The target is flavin reductase from Micrococcales.

Target sequence: MSEAVDVPDVDPDEYRQVIGRFASGVTVVTTRDGRLDHAMTANALMSVSLDPVLLCLSVECEARFHDAVVEAGVWGVSILPSSARATAAWLSTRGRPLHGQLERIPHTYGPATGVPLLDDSLALLECRTVDTHPAGDHTLLVGHVVWMATTEHPGDALVYYRGQFGALP

Starting binder sequence: GPYEPTEEEQELLDFVRLFAEEMQPSPEELAEMSQEFLAMWGLKDPAFLEHFAEHVKRIMEEMARR

A model of the two together, with the target as the first chain:
Amino acid sequence: MSEAVDVPDVDPDEYRQVIGRFASGVTVVTTRDGRLDHAMTANALMSVSLDPVLLCLSVECEARFHDAVVEAGVWGVSILPSSARATAAWLSTRGRPLHGQLERIPHTYGPATGVPLLDDSLALLECRTVDTHPAGDHTLLVGHVVWMATTEHPGDALVYYRGQFGALP
Amino acid sequence: GPYEPTEEEQELLDFVRLFAEEMQPSPEELAEMSQEFLAMWGLKDPAFLEHFAEHVKRIMEEMARR
Repeated sequence: MSEAVDVPDVDPDEYRQVIGRFASGVTVVTTRDGRLDHAMTANALMSVSLDPVLLCLSVECEARFHDAVVEAGVWGVSILPSSARATAAWLSTRGRPLHGQLERIPHTYGPATGVPLLDDSLALLECRTVDTHPAGDHTLLVGHVVWMATTEHPGDALVYYRGQFGALP
Repeated sequence: GPYEPTEEEQELLDFVRLFAEEMQPSPEELAEMSQEFLAMWGLKDPAFLEHFAEHVKRIMEEMARR
């Protein structure tokens, strides 16, 4: 009766271990929903295109950040130095309080979109969403990069490897 | 009587426990990160600092029993 080879689902916990061998940089993504700043640590980000200049961000549908960023249609990316490890840990913790997420984190509002951008960053980008795609329990946001800058920050890059924060000298 | 944290102090205490549960750091990483969180929150009351140190130590002891 079975005419197709059944392909079992892989264990998501094992998958996390496997994919964690793919070291990544770490960012804080931000948006602004009226008067409330939203921020979340993210490493599920990739460069997409140079013409037009596009960036892709994957956001879990159940994350509080998700509805805010989809509605706002604009978002910021702050690429983190290793000295911002505490910021990354704070903004990656799911149960953290909803209000005041950036109250203790120095930030400046971006010139193109007005989203918060973290002062303690290696590089900054502002994006306008041009497309969204459902992807299982996530939404892929494709953003047009409308402003960007590198900083003079001398620090090492913050990396995520095997489920842990580290540094790339 | 037992120490009664302010609302802001309680938020940090709760966050450190939540961080330990979600991220499963080593005891050494928890100790380091807890000091970084304390600095980020800017809390300086000596009574709280003592209470905070005991809180982190208790979490580390709980992790060792797992």

All structures and outcomes here are computed predictions, plausible but not verified by measurement.

Q: Is M23H, in the binder's first helix, predicted to be favourable or unfavourable for binding?

A: Favourable. Met23 rests against the target's Ser92, and histidine keeps that contact while adding a hydrogen bond to neighbouring Thr93. A polar side chain may suit these two hydroxyl-bearing residues. This design becomes the reference, on which further substitutions are made and judged.

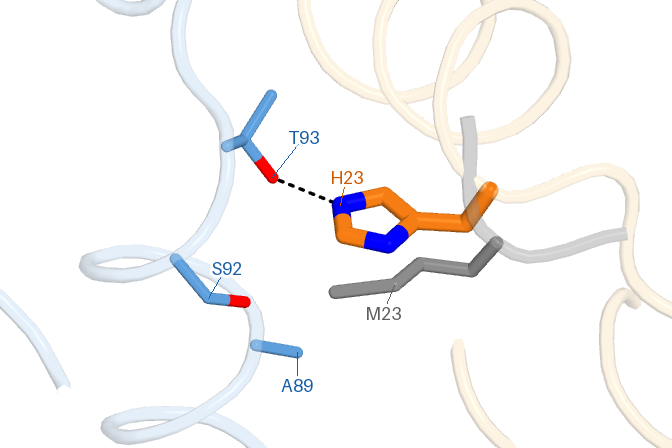
M23H near target Ser92 and Thr93, with the old side chain gray, the new one orange and target residues blue. These views use one predicted model apiece and draw its polar contacts as dashes; a bond that most other predictions lack is treated as absent in the text.

Q: Which direction does predicted binding move with E22Q, M33L and W41F?

A: Upward. Gln22 still lies against target Thr93 and Arg94, keeping a hydrogen bond to the Arg94 backbone but losing one to Gly95. In the second helix, Leu33 reaches target Ala86 as well as Arg85, while Phe41 takes over tryptophan's contacts with target Trp90 and Arg104. The credit cannot be divided from this step, and all three substitutions enter the reference.

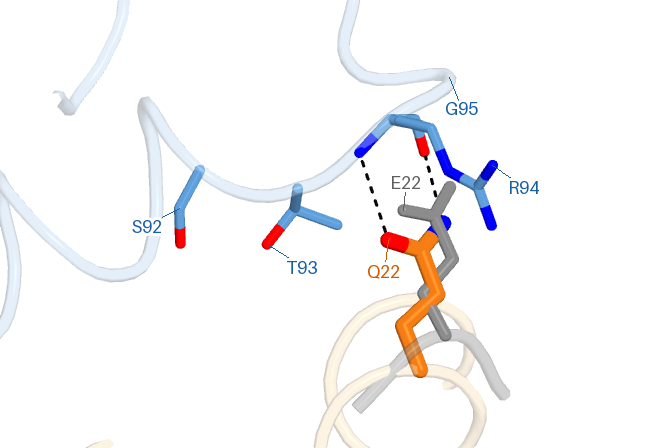
E22Q beside target Thr93, Arg94 and Gly95.

Q: Should we expect the reversal Q22E to keep, gain or lose binding?

A: It is likely to lose binding. Both side chains touch target Thr93 and Arg94 and hydrogen bond to the latter's backbone, so contacts do not explain the preference for the neutral amide. Gln22 stays.

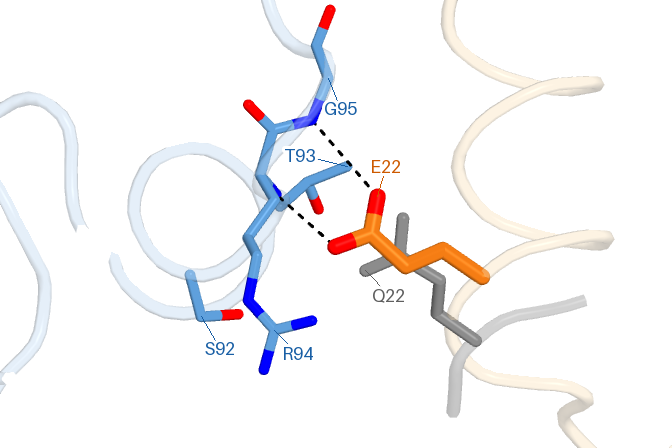
Q22E beside target Thr93 and Arg94.

Q: Is E36L, in the second helix, favourable or unfavourable for predicted binding?

A: Neither; it looks neutral. Leucine gives up a salt bridge to target Arg85 but still meets Ala86, suggesting that this bridge is dispensable. The reference keeps Glu36.

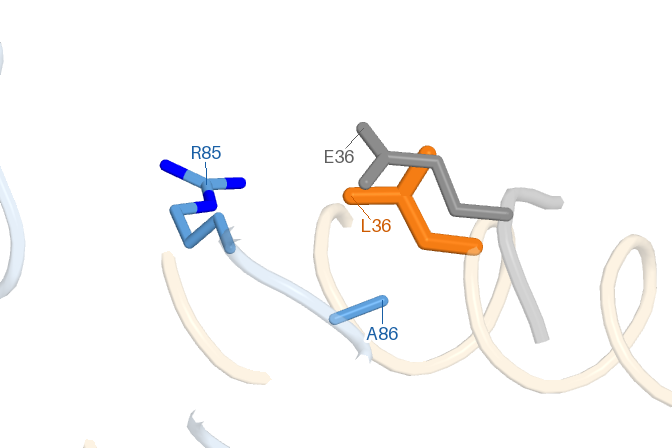
E36L near target Arg85 and Ala86.

Q: Which way does modelled binding move with H23S?

A: Nowhere; it stays flat. Serine makes no lasting contact, giving up both target Ser92 and the hydrogen bond to Thr93. The earlier gain may therefore owe more to replacing methionine with something polar than to that bond. His23 is retained.

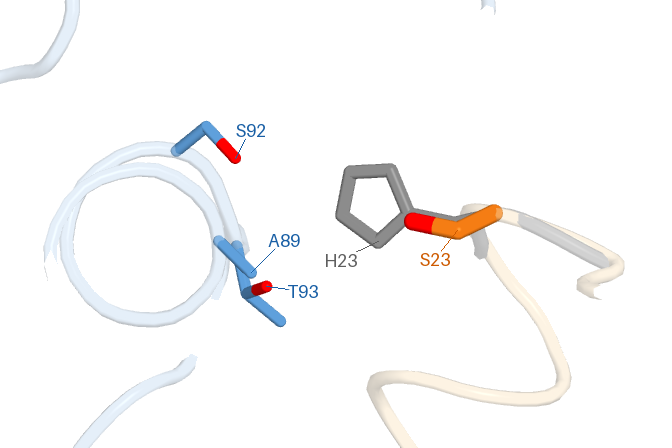
H23S near target Ser92 and Thr93.

Q: Is a variant with E8Q, F15I and Q22Y expected to keep, gain or lose binding?

A: It is likely to lose a great deal. Along the first helix, Gln8 touches target Arg104 without the former salt bridge, and Ile15 keeps target Trp90 but no longer reaches Thr93. Tyr22 remains against target Thr93 and Arg94. Binder Phe37 and Met40 also lose contacts, hinting at a wider loosening that cannot be pinned on one substitution. None is kept.

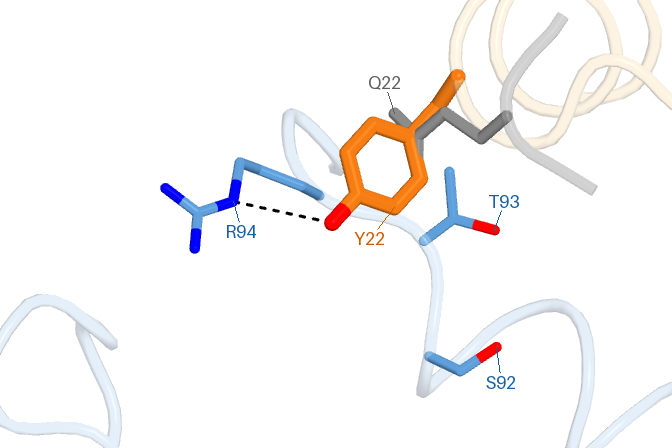
Q22Y beside target Thr93 and Arg94.

Q: Does E36Y look favourable or unfavourable for computed binding?

A: Strongly unfavourable. Tyrosine keeps target Ala86 and loses the bridge to Arg85, which gains binder Glu29 as a partner. Leucine lost the same bridge harmlessly, so the bulky ring may be the trouble, though the contacts do not show why. Glu36 stays.

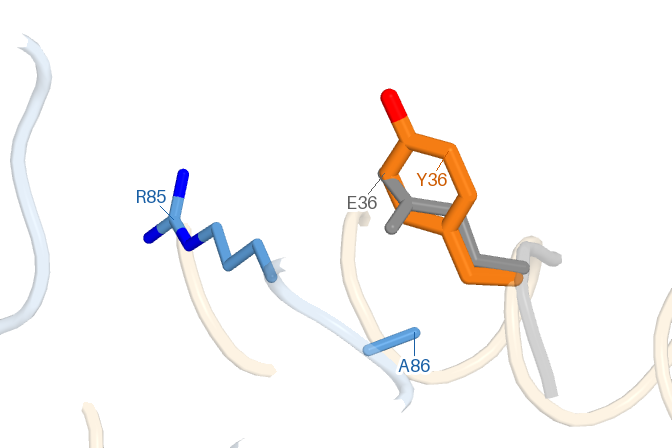
E36Y near target Arg85 and Ala86.

Q: Where does L33D take predicted binding?

A: Downward. Aspartate trades leucine's packing against target Arg85 and Ala86 for a salt bridge to Arg85. Meanwhile, binder Glu36 loses its own bridge, and binder Leu18 and Phe37 each lose a contact. Another charge seems a poor substitute for nonpolar packing here, and Leu33 remains.

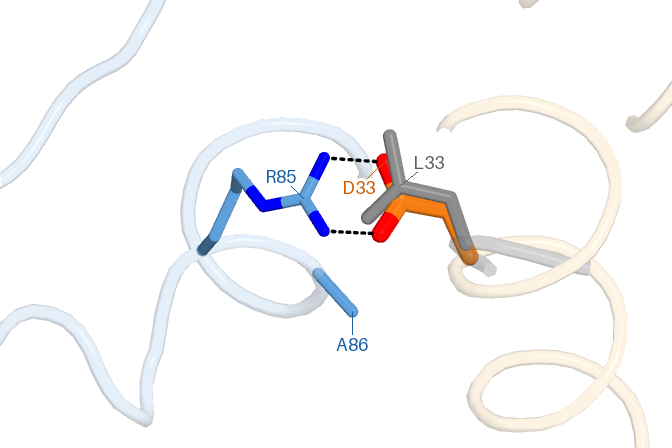
L33D near target Arg85 and Ala86.

Q: Would Q22E, H23F and L33M together be expected to keep, gain or lose binding?

A: A large loss is likely. Glu22 no longer packs against target Arg94, Phe23 leaves target Ser92 and Thr93 for Phe165, and Met33 loses target Ala86. Q22E was unfavourable alone, but the shares of the other two are unresolved. The reference stands.

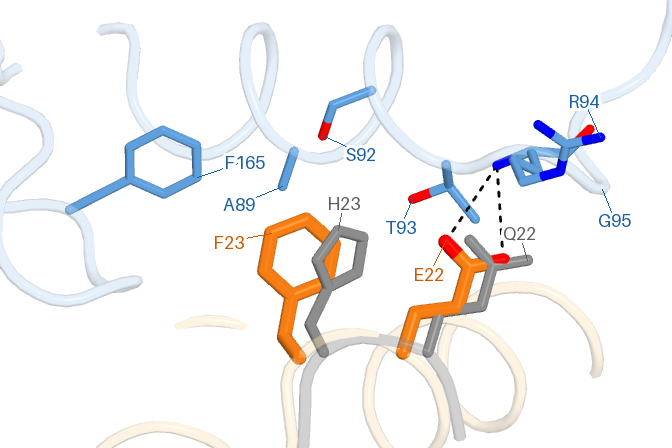
H23F and Q22E with target Ser92, Thr93, Arg94 and Phe165.

Q: Is M60L predicted to help or hinder binding?

A: Neither; it appears neutral. This position lies in the binder's third helix, where neither side chain steadily touches the target. Met60 stays.

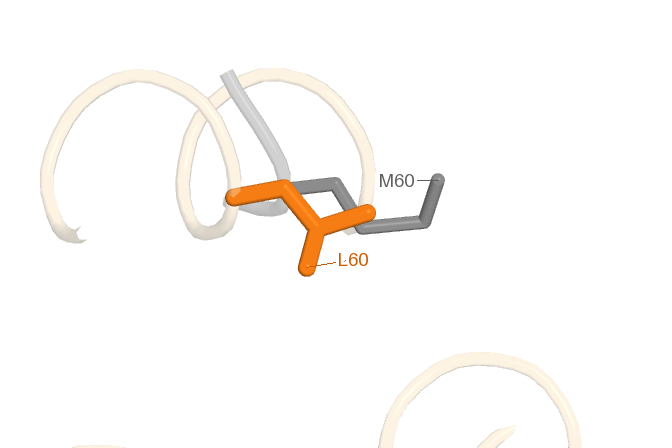
M60L, with no target residue close enough to be drawn.

Q: Which direction does computed binding move with L30F, L33M and K57R?

A: It stays about level. Binder positions 30 and 57, in the second and third helices, have no stable target contact before or after. Met33 keeps target Arg85 but loses Ala86, which seems tolerable in this combination. Nothing is carried forward.

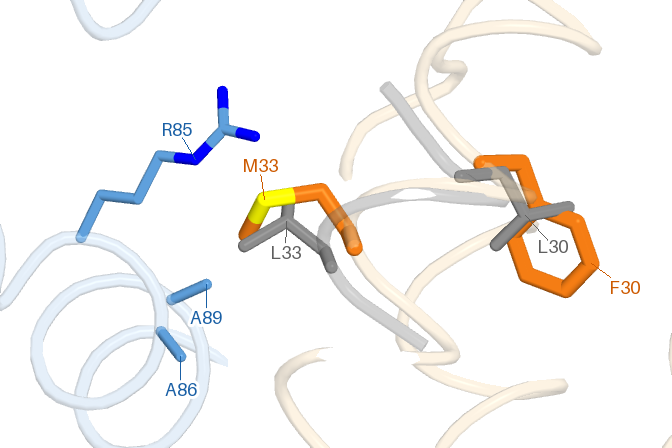
L33M and L30F with target Arg85, Ala86 and Ala89.

Q: Should we expect E8L, E36N and F41Y to keep, gain or lose binding?

A: They are likely to keep it. Leu8 and Asn36 give up salt bridges to target Arg104 and Arg85 respectively, while Tyr41 holds target Arg104 but loses Trp90. Neither bridge appears essential. The reference is unchanged.

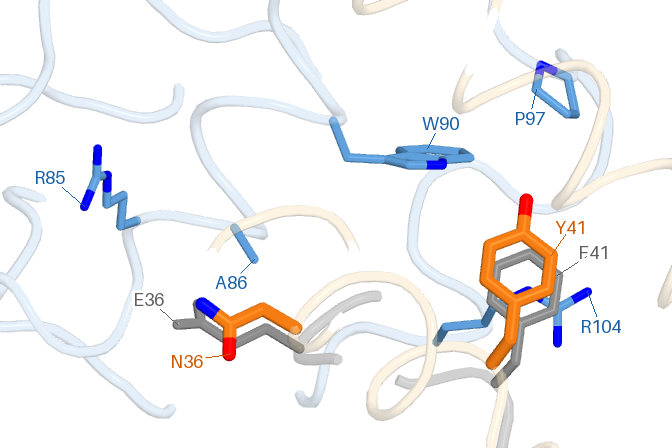
F41Y and E36N with target Arg85, Ala86, Trp90 and Arg104.

Q: Is F37S favourable or unfavourable for modelled binding?

A: Very unfavourable. From the second helix, Phe37 covers target Ala86 and Ala89, whereas serine only grazes Ala86. Binder His23 loses its contacts too, and Leu18 slips off target Gly95. The small alanines probably leave room that a large hydrophobic ring fills well. Phe37 stays.

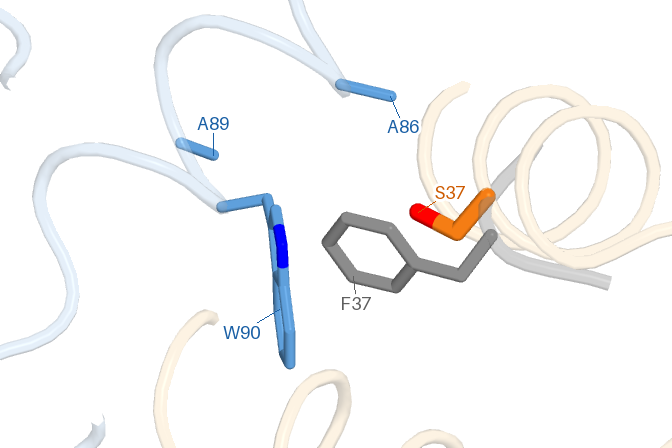
F37S near target Ala86, Ala89 and Trp90.

Q: Which way does predicted binding go with H23N, L33E and F41Y?

A: Sharply downward. Asn23 only brushes target Thr93, Glu33 loses target Ala86, and Tyr41 loses target Trp90. Binder Glu32 and Glu36 both lose their bridges to target Arg85. Crowding of acidic side chains could contribute, echoing L33D, but this step does not isolate it. All three are dropped.

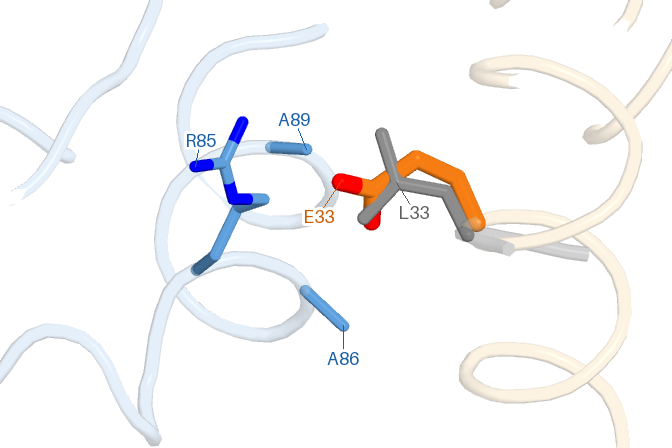
L33E near target Arg85 and Ala86.

Q: Is the L18E variant expected to keep, gain or lose binding?

A: It is likely to lose binding. Leu18, in the first helix, lies across Thr93 and Gly95 in a target loop, and glutamate keeps only Thr93. Glycine has no side chain and allows close packing, which may suit leucine better than a carboxylate that prefers water. Leu18 is retained.

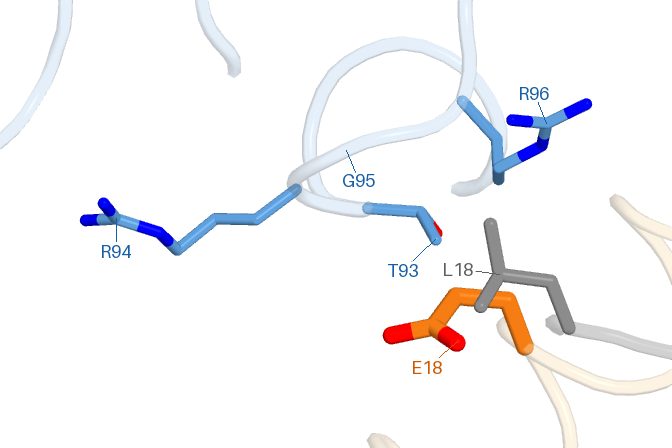
L18E beside target Thr93 and Gly95.

Q: Are L18A, L33Q and E36L together predicted to be favourable or unfavourable?

A: Markedly unfavourable. Ala18 scarcely reaches the target loop, Gln33 loses target Ala86, and Leu36 cannot bridge to target Arg85. Since E36L was neutral alone, thinner packing at binder positions 18 and 33 is the likelier cause. The reference holds.

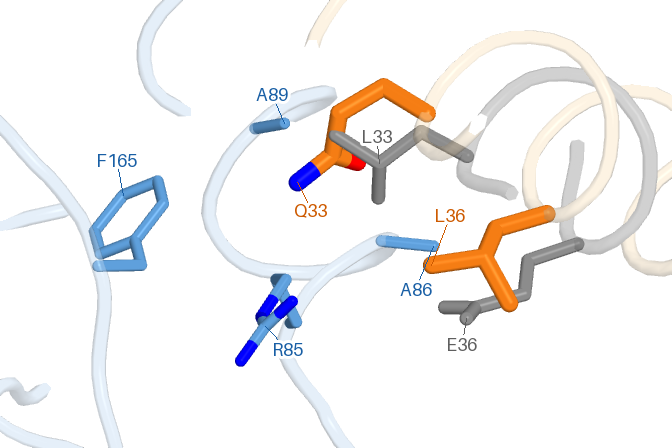
L33Q and E36L near target Arg85 and Ala86.

Q: Where does modelled binding move with E8D, Q22E and L33F?

A: Downward. Asp8 preserves the bridge to target Arg104, and Glu22 keeps glutamine's contacts. Phe33 stays on target Arg85 but exchanges Ala86 for Ala89 and Phe165. Q22E might account for the decline by itself, leaving the larger ring's effect uncertain. None is adopted.

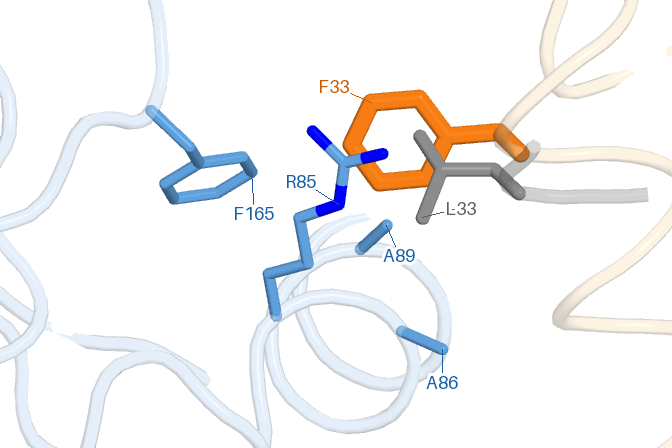
L33F with target Arg85, Ala86, Ala89 and Phe165.

Q: Would you expect F15Y, E36R and F37M to keep, gain or lose binding?

A: A heavy loss is predicted. The original residues touch target Arg85, Ala86, Ala89, Trp90 and Thr93, but the variant cannot be placed reliably on the target, so there are no new contacts to interpret. Altering two interface phenylalanines while reversing a charge near Arg85 is a plausible cause. The variant is set aside.

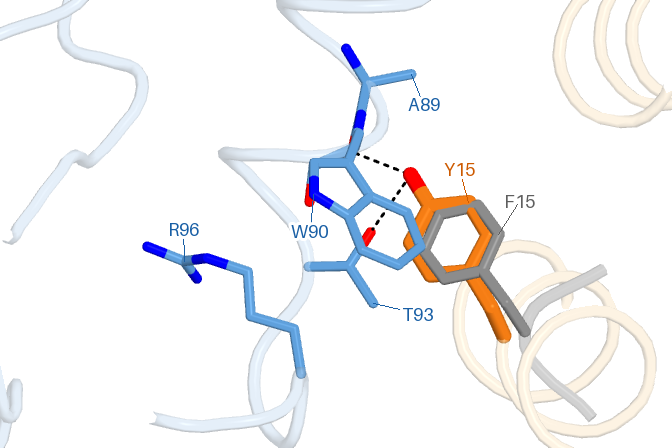
F15Y with target Ala89, Trp90 and Thr93.

Q: Are E32Q, L33E and E36S favourable or unfavourable for computed binding?

A: Strongly unfavourable. Binder positions 32 and 36 surrender their salt bridges to target Arg85. Glu33 forms one instead but loses target Ala86, which Ser36 hardly reaches. As with L33D, a bridge from this position apparently fails to repay what is lost. The reference stays as it is.

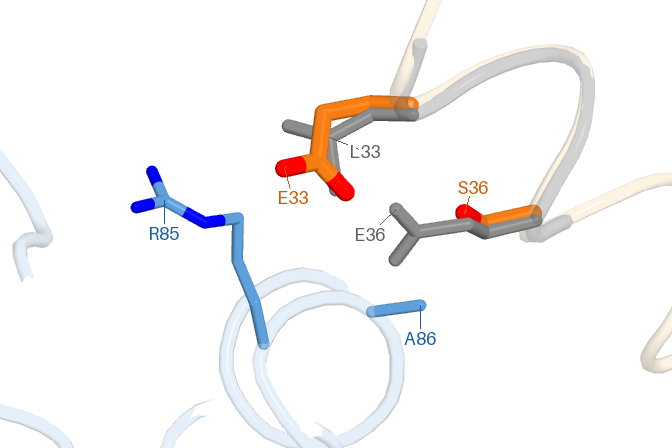
L33E and E36S near target Arg85 and Ala86.

The best design overall carries E22Q, M23H, M33L and W41F. It is predicted to bind far better than the start, with a confidently modelled interface.

Final binder sequence: GPYEPTEEEQELLDFVRLFAEQHQPSPEELAELSQEFLAMFGLKDPAFLEHFAEHVKRIMEEMARR

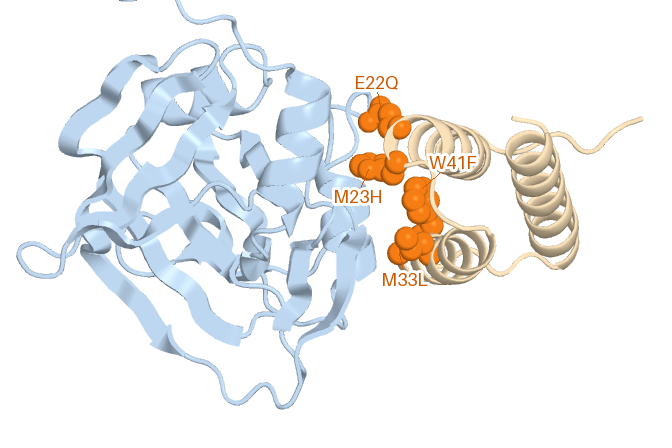
The final complex, with the target pale blue, the binder pale orange and side chains that differ from the start as orange spheres.

The predictions favour a hydrophobic face across the binder's first two helices. The clearest preferences are for a large nonpolar side chain, Phe37, over target Ala86 and Ala89, and for Leu18 against target Thr93 and Gly95. Position 33 suits leucine or perhaps methionine. Binder Phe15 and Phe41 meet target Trp90, though neither was changed alone. Beside target Ser92 to Arg94, the preference is for neutral Gln22 and a polar histidine or serine at 23.

The salt bridges from binder positions 8 and 36 look replaceable, and the third-helix substitutions tried appear to matter little. The predictions argue against acidic residues at 18, 22 or 33, tyrosine at 36, and a small polar side chain at 37.